The starting design is a nanobody modelled against coenzyme PQQ synthesis protein D from Hydrogenobacter thermophilus, where it sits on a largely helical surface. All structures and binding changes here are computed from predicted interfaces, not measured.

Target: MIEYEKIPILKKGVVLRETANRKLLLIPEGYIELDDVSWDILRRCDGTKKLGEIIEELKSVYTGDPKIIEEDTLQLLMELKKECLLDFFSS

Starting nanobody: QVQLQESGGGLVQPGGSLRLSCAASGRISSTYVASWFRQAPGKEREFVAVAYGFAGYTFYADSVQGRFTVSRDDAKNTVYLQMNSLKPEDTAVYYCAIRERSLLRPEYLYWGQGTQVTVSS

Modelled complex:
Amino acid sequence: MIEYEKIPILKKGVVLRETANRKLLLIPEGYIELDDVSWDILRRCDGTKKLGEIIEELKSVYTGDPKIIEEDTLQLLMELKKECLLDFFSS
Amino acid sequence: QVQLQESGGGLVQPGGSLRLSCAASGRISSTYVASWFRQAPGKEREFVAVAYGFAGYTFYADSVQGRFTVSRDDAKNTVYLQMNSLKPEDTAVYYCAIRERSLLRPEYLYWGQGTQVTVSS
Repeated sequence: MIEYEKIPILKKGVVLRETANRKLLLIPEGYIELDDVSWDILRRCDGTKKLGEIIEELKSVYTGDPKIIEEDTLQLLMELKKECLLDFFSS
Repeated sequence: QVQLQESGGGLVQPGGSLRLSCAASGRISSTYVASWFRQAPGKEREFVAVAYGFAGYTFYADSVQGRFTVSRDDAKNTVYLQMNSLKPEDTAVYYCAIRERSLLRPEYLYWGQGTQVTVSS
């Protein structure tokens, strides 16, 4: 709940890159190959949207269980925050 | 701890169908990722299909695309693989595997014992 008003953004040196048919997250130690869902979640973390807005957008685009969409999104972003690849800022 | 049990394997003619089931016991996160792998004699284990919890997202190996369908019944903690238009090349031991949703640690933590599928005339 508290995090829903904050704005997620990838940290400096963490960059999304799409080449040919591959979607990558570039990090200081190398790269992580992203599935389409993870790419779509992370491309929305550009510093312009609150987490709550991102989750509502995902619920409107995807037809799956909205509770699972929310849980999966939070789990992904919290993992990246824990690893110092993404952070949350107050507006 | 999660335990996985596959069932539904057997002998089938080319062009036939089988439905594999993978029942999970124990506590599973709603965001788990479930996959089917297969291993033919003398070959390395290969990916077949994956089902995410997110949006019902699924993905298939090229060799089975359009013929196999993976699905989840989360109320029963069961993952299915519907195999249609079976070919002799599909003969293998089929394994289900489950991992947590993670970008940084994507290893499968739980594996079934496998079920034999034999496609022969």

Numbering is sequential along each chain, not by an antibody scheme. The nanobody's CDR1 meets the target's Glu71, Asp72 and Gln75. CDR2 lies over the target's Asp35, Val37 and Tyr62, while CDR3 reaches from Asp72 to Leu85. Each mutant is made from the template, the best design so far, and compared with it. All replacements are in the nanobody.

## Mutant 1

Problem: What do V33I, A55G and L103I, one in each CDR, do together?

Solution: The mutant is predicted to bind more tightly and becomes the template. Leu103 packs against the target's Leu34 and Leu76; Ile103, branched nearer the backbone, also reaches Ile32 and Leu80. Gly55 trades alanine's contact with the target's Tyr62 for a backbone hydrogen bond to Thr63, and the binder's Arg101 gains contact with Leu76. Position 33 has no stable contact either way. Fuller hydrophobic packing may help, but no replacement is isolated.

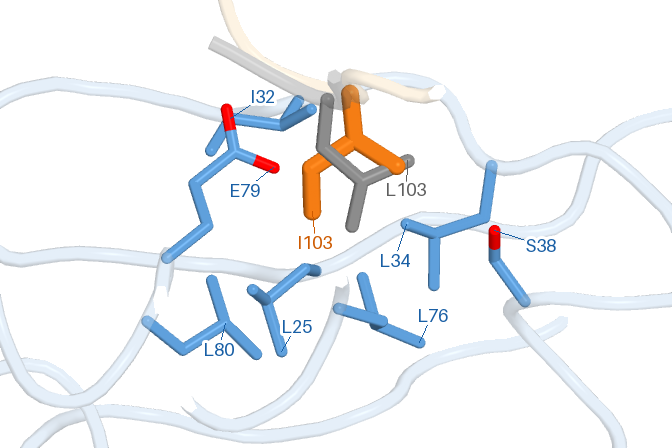
L103I beside the target's Ile32, Leu34, Leu76 and Leu80, with the old side chain gray, the new one orange and target residues blue. Each close-up shows one of several predicted models, with close polar atoms joined by dashes; some don't hold up in repeat predictions, and the text doesn't count them.

## Mutant 2

Problem: How does the template respond to Y52F in CDR2 and S102R in CDR3?

Solution: The predicted effect is strongly negative, and no reliable pose emerges. The template's Tyr52 hydrogen-bonds to the target's Asp35, and Ser102 to Glu79. Phenylalanine lacks the hydroxyl, while arginine, despite its suitable charge, may be too long for serine's place.

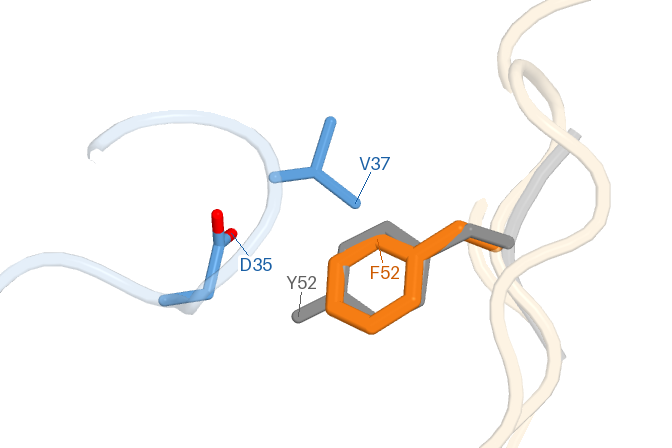
Y52F overlaid on the template's pose, near the target's Asp35 and Val37.

## Mutant 3

Problem: What follows from S30R, F54I and L104Y, spread across the three loops?

Solution: Predicted binding is far weaker, with no dependable placement. The template's Phe54 nestles among the target's Val37, Ile41, Leu58, Tyr62 and Ile69, a hollow that isoleucine may underfill. The mutant also alters Ser30, which hydrogen-bonds to the target's Glu71, and Leu104, which lies against Ile32, so the cause is unresolved.

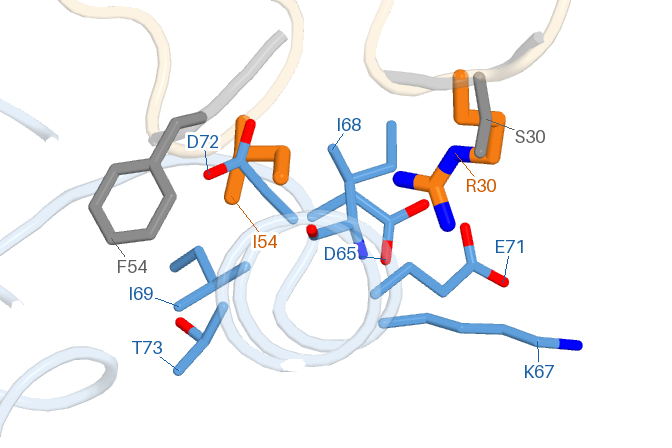
F54I and S30R overlaid on the template's pose, near the target's Ile68, Ile69, Glu71 and Asp72.

## Mutant 4

Problem: What happens with G56D in CDR2 and P106R in CDR3?

Solution: This mutant is predicted to bind much more weakly, and its position is uncertain. The template's Gly56 shares a backbone hydrogen bond with the target's Thr63, whereas Pro106 has no lasting contact. Glycine and proline both influence backbone shape, so either replacement could disturb a loop.

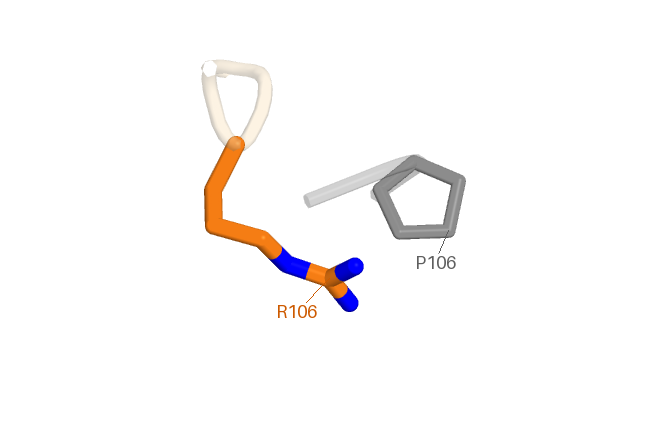
P106R overlaid on the template's pose, with no target residue close enough to draw.

## Mutant 5

Problem: How do G53M and Y57R, both in CDR2, affect the design?

Solution: The predicted effect is negative. Met53 packs against the target's Ile68, which glycine only grazes. Arg57 keeps tyrosine's contact with the target's Val37 and adds Tyr62, but gives up the packing and hydrogen bond with Asp36. The binder's Arg101 also loses its salt bridge to Asp35. These polar losses seem to outweigh the added packing.

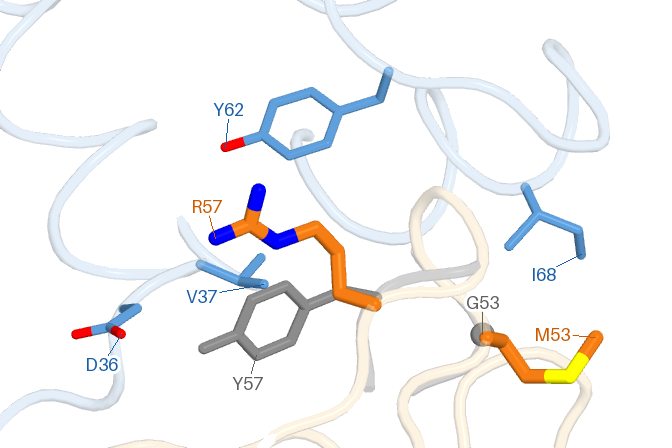
Y57R and G53M with the target's Asp36, Val37, Tyr62 and Ile68.

## Mutant 6

Problem: What is the effect of F54Y in CDR2 with I103W in CDR3?

Solution: Predicted binding falls sharply, leaving no trustworthy pose. Both original side chains occupy hydrophobic patches on the target, Phe54 by Ile41 and Leu58, Ile103 by Leu34 and Leu76. Tyrosine may bury an unpartnered hydroxyl, and tryptophan may be too bulky.

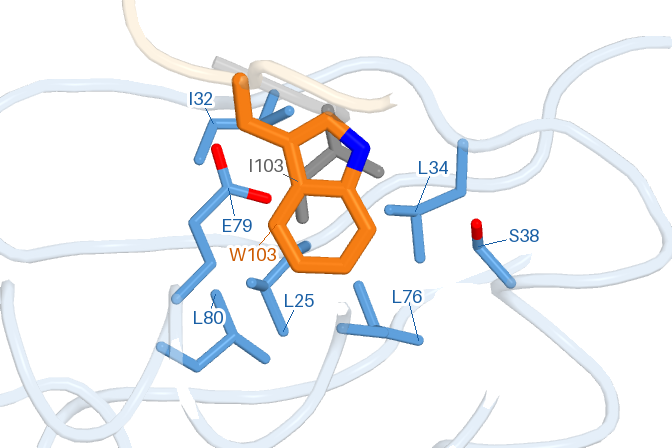
I103W overlaid on the template's pose, near the target's Ile32, Leu34, Leu76 and Leu80.

## Mutant 7

Problem: Where do R99I and R101Q in CDR3 leave the design?

Solution: It is predicted to bind far more weakly and cannot be placed with confidence. The template's Arg101 forms salt bridges with the target's Asp35 and Asp72 and a hydrogen bond with Ser38, while Arg99 only brushes Asp35. Neutral glutamine cannot form those bridges, and the pair removes positive charge facing an acidic surface.

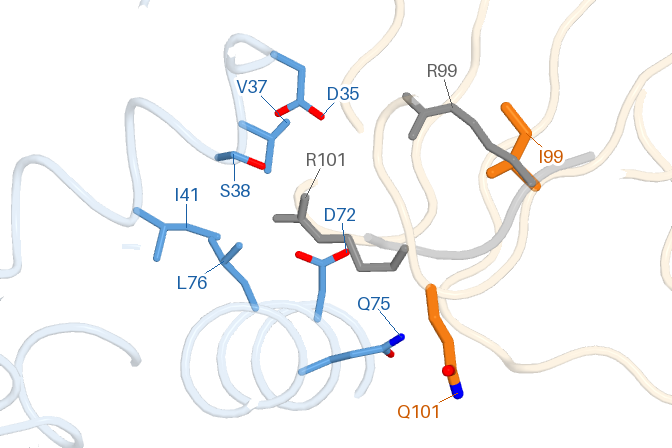
R101Q and R99I overlaid on the template's pose, near the target's Asp35, Ser38 and Asp72.

## Mutant 8

Problem: What comes of pairing Y52N in CDR2 with R101E in CDR3?

Solution: The predicted effect is severely negative, with no convincing complex. Glutamate would put a negative charge where Arg101 pairs with the target's Asp35 and Asp72, probably repelling them. Asparagine also lacks the ring that Tyr52 rests against the target's Asp35 and Val37.

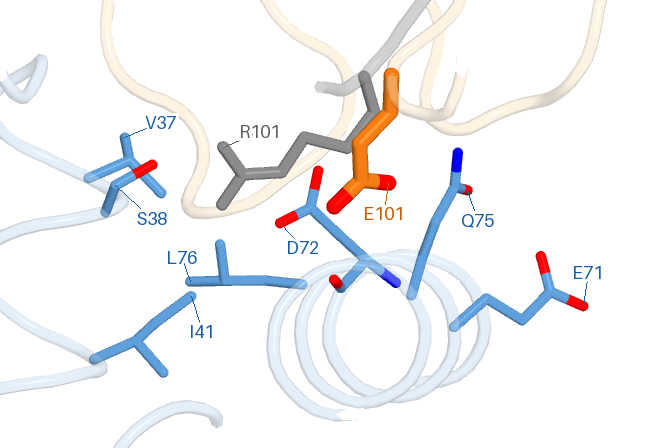
R101E overlaid on the template's pose, near the target's Ser38, Asp72 and Gln75.

## Mutant 9

Problem: What happens with G56D in CDR2 and L104F in CDR3?

Solution: The predicted effect is positive, and this mutant becomes the template. Phe104 keeps leucine's contacts with the target's Ile32, Glu79 and Glu83 and extends to Leu80 and Leu85, suggesting that the ring covers this patch better. Asp56 loses glycine's backbone hydrogen bond and merely skims the target's Thr63 and Gly64. Since G56D is tolerated here, P106R becomes the likelier problem in mutant 4.

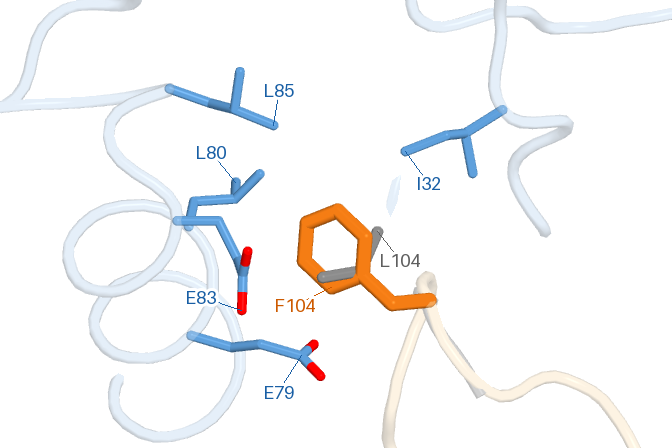
L104F with the target's Ile32, Glu79, Leu80, Glu83 and Leu85.

## Mutant 10

Problem: How does the template take R99L and F104Y in CDR3?

Solution: The mutant is predicted to bind much more weakly, and its pose is doubtful. In this template, Arg99 forms a salt bridge with the target's Asp35, which leucine cannot do. Tyr104 would bring a hydroxyl toward the target's hydrophobic Leu80 and Leu85. Either could be costly.

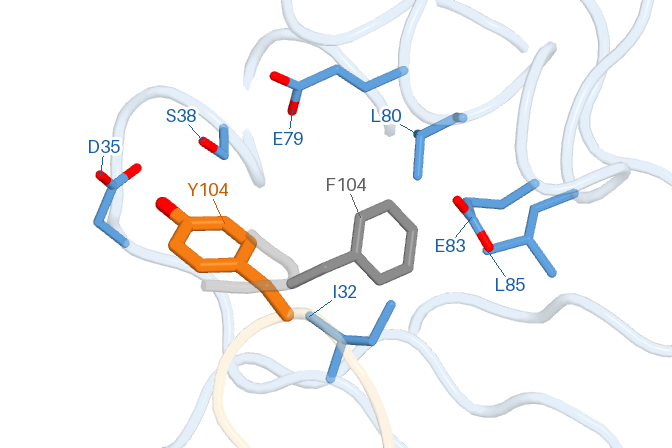
F104Y with the target's Ile32, Leu80, Glu83 and Leu85.

## Mutant 11

Problem: What do T31Q in CDR1 and D56T in CDR2 bring?

Solution: Predicted binding is much weaker, without a credible pose. The template's Thr31 fits against the target's Glu71 and Asp72 and hydrogen-bonds to Gln75; the longer glutamine may not reproduce that fit. Asp56 has little contact to lose, though threonine could change the loop's shape.

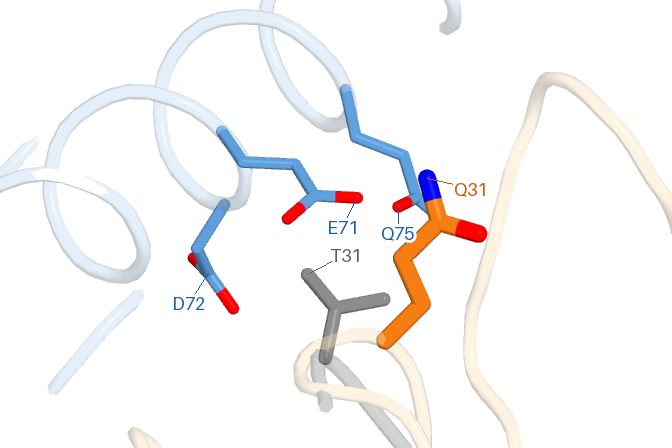
T31Q overlaid on the template's pose, near the target's Glu71, Asp72 and Gln75.

## Mutant 12

Problem: What results from F54W in CDR2 with R99A in CDR3?

Solution: The predicted effect is strongly negative, and the binder's placement is unreliable. Tryptophan may crowd the hollow that Phe54 fills between the target's Val37, Ile41 and Ile69. Alanine also removes Arg99's salt bridge to the target's Asp35.

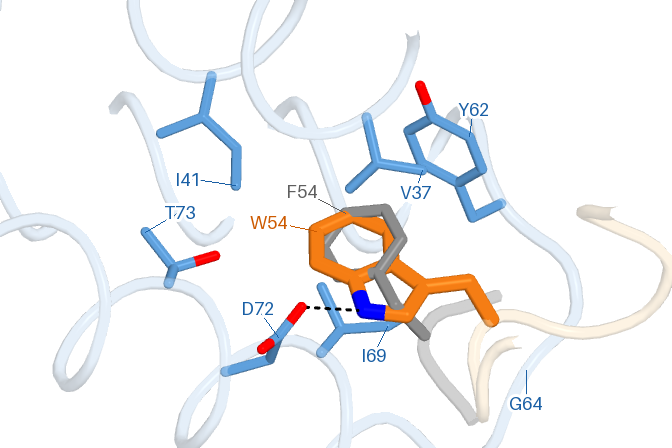
F54W with the target's Val37, Ile41, Tyr62 and Ile69.

## Mutant 13

Problem: How does the design fare with G55N in CDR2 and R105L in CDR3?

Solution: It is predicted to bind far more weakly, with no settled pose. The template's Gly55 brings its backbone within hydrogen-bonding reach of the target's Thr63, an approach a side chain might hinder. Leucine cannot maintain Arg105's salt bridge to the target's Glu79.

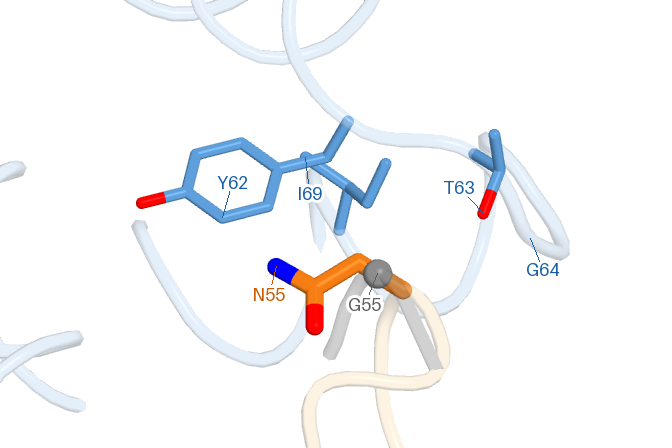
G55N overlaid on the template's pose, near the target's Tyr62, Thr63 and Gly64.

## Mutant 14

Problem: What follows from F54V in CDR2 and S102R in CDR3?

Solution: Predicted binding drops steeply, and no pose is well supported. Valine is probably too small for the hollow around Phe54, and arginine again displaces the serine that hydrogen-bonds to the target's Glu79. Both mutants carrying S102R fare badly, but neither tests it alone.

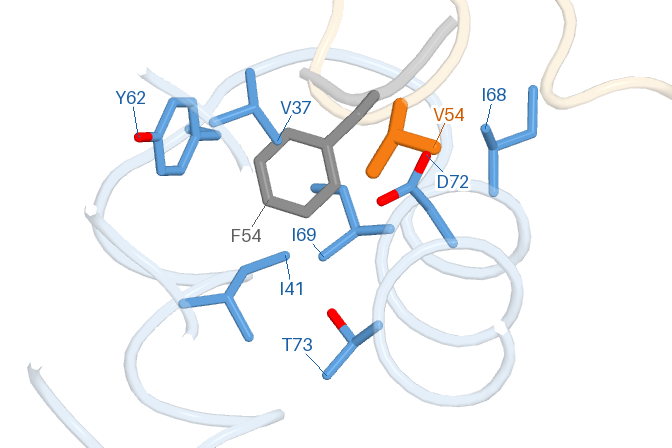
F54V overlaid on the template's pose, near the target's Val37, Ile41, Tyr62 and Ile69.

## Mutant 15

Problem: What is the effect of S29H in CDR1 with L109A in CDR3?

Solution: The mutant is predicted to bind more tightly and takes over as the template. Neither position makes a persistent contact before or after, so the contacts do not explain the gain. An indirect effect on the loops is possible.

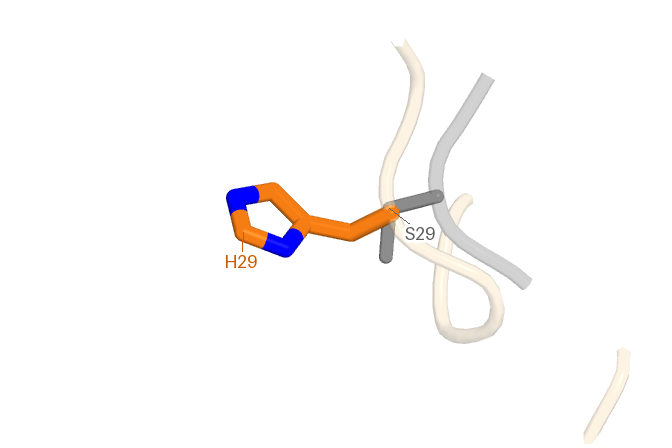
S29H, with no target residue close enough to draw.

## Mutant 16

Problem: What do D56G in CDR2 and R101K and R105L in CDR3 do together?

Solution: The predicted effect is heavily negative, with no reliable pose. Lysine keeps the charge but lacks the broad guanidinium group of Arg101, which links the target's Ser38 and Asp72. Arg105's salt bridge to the target's Glu79 is also removed, as is Asp56's faint contact, so lysine alone cannot be blamed.

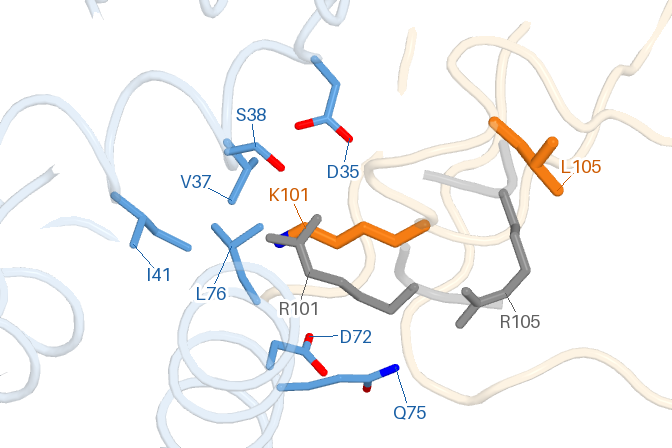
R101K and R105L with the target's Asp35, Ser38, Asp72 and Gln75.

## Mutant 17

Problem: What happens with G53S in CDR2 and R101G and F104G in CDR3?

Solution: The mutant is predicted to bind far more weakly, in a different pose. Gly101 gives up arginine's bonds to the target's Ser38 and Asp72 and instead makes a backbone hydrogen bond with the target's Tyr31. Gly104 keeps none of phenylalanine's packing, and Ser53 loses glycine's light touch on the target's Ile68. Removing two large side chains probably unseats CDR3.

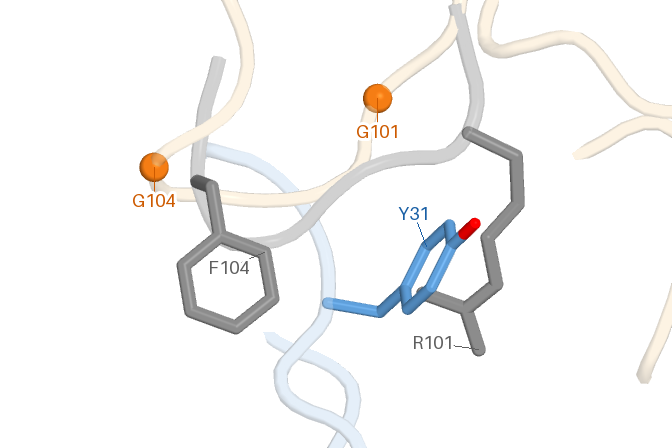
R101G and F104G near the target's Tyr31, with the old binder overlaid on the new pose.

## Mutant 18

Problem: How do D56G in CDR2 and I103L in CDR3, both returns to starting residues, play out?

Solution: The predicted effect is negative. Leu103 keeps the target's Leu34 and Leu76 and gains a backbone hydrogen bond to Glu79, but loses Ile32. Gly56 only grazes the target's Gly64. Elsewhere, the binder's Arg101 regains its salt bridge to Asp35, while Tyr52 loses contact with Val37. As in mutant 1, isoleucine seems the better fit, though D56G may contribute.

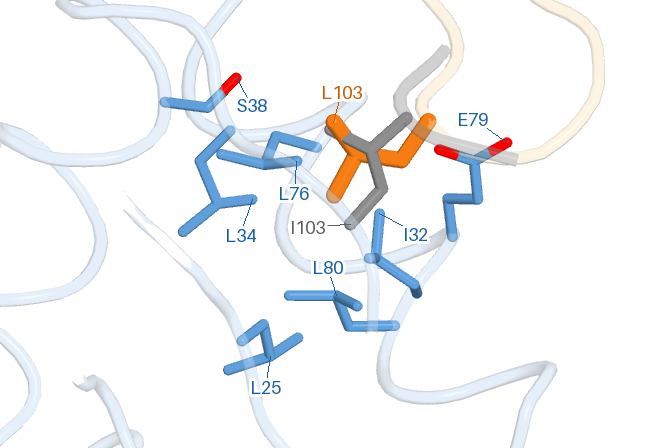
I103L with the target's Ile32, Leu34, Leu76 and Glu79.

## Mutant 19

Problem: What comes of T31P, Y52N and R101S, one in each CDR?

Solution: Predicted binding is far weaker, and the pose is uncertain. The template's Thr31, Tyr52 and Arg101 make polar bonds with the target's Gln75, Asp35 and Asp72, respectively. Proline has no hydrogen to donate, and asparagine and serine are probably too short to substitute.

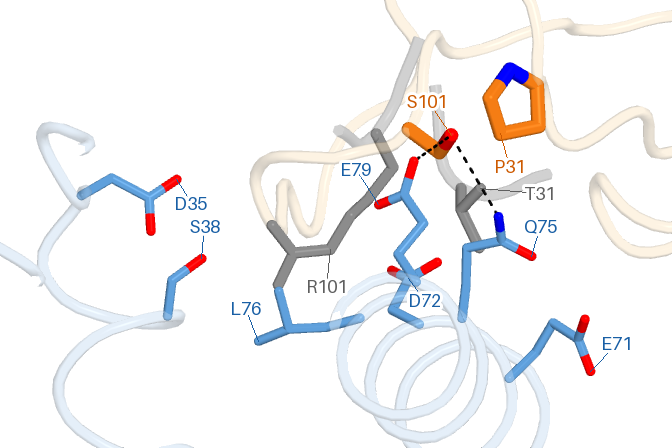
R101S and T31P with the target's Ser38, Glu71, Asp72 and Gln75.

## The resulting design

Mutant 15 is the best overall, carrying S29H, V33I, A55G, G56D, L103I, L104F and L109A. Its interface is modelled with confidence, and it is predicted to bind far more tightly than the start.

Final nanobody: QVQLQESGGGLVQPGGSLRLSCAASGRIHSTYIASWFRQAPGKEREFVAVAYGFGDYTFYADSVQGRFTVSRDDAKNTVYLQMNSLKPEDTAVYYCAIRERSIFRPEYAYWGQGTQVTVSS

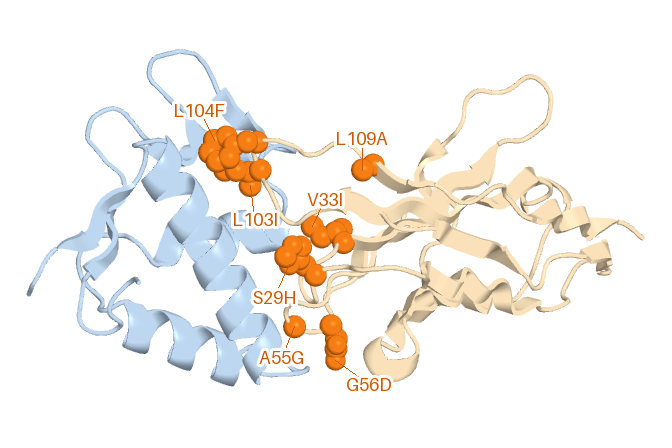
The final complex, with the target pale blue, the binder pale orange and side chains that differ from the start as orange spheres.

## What this target wants

The predictions favor closely fitted hydrophobic side chains on two patches. The binder's Phe54 fills the hollow around the target's Val37, Ile41, Leu58 and Ile69, while Ile103 and Phe104 cover the target's Ile32, Leu34, Leu76, Leu80 and Leu85.

Around these patches, the predictions favor positive charges and hydrogen-bond donors. The binder's Arg101 pairs with the target's Asp72 and Ser38, and Ser102 and Arg105 with Glu79. Its Tyr52 and Tyr57 meet Asp35 and Asp36, its small Ser30 and Thr31 meet Glu71 and Gln75, and Gly55 offers its backbone to Thr63.

The predictions argue against resizing Phe54, putting tryptophan at 103, adding a hydroxyl at 54 or 104, or replacing Arg101 or the two tyrosines. Losing Arg99, Arg105 or Pro106 also accompanies large predicted losses. Since every mutant combines replacements, these preferences remain inferences from patterns.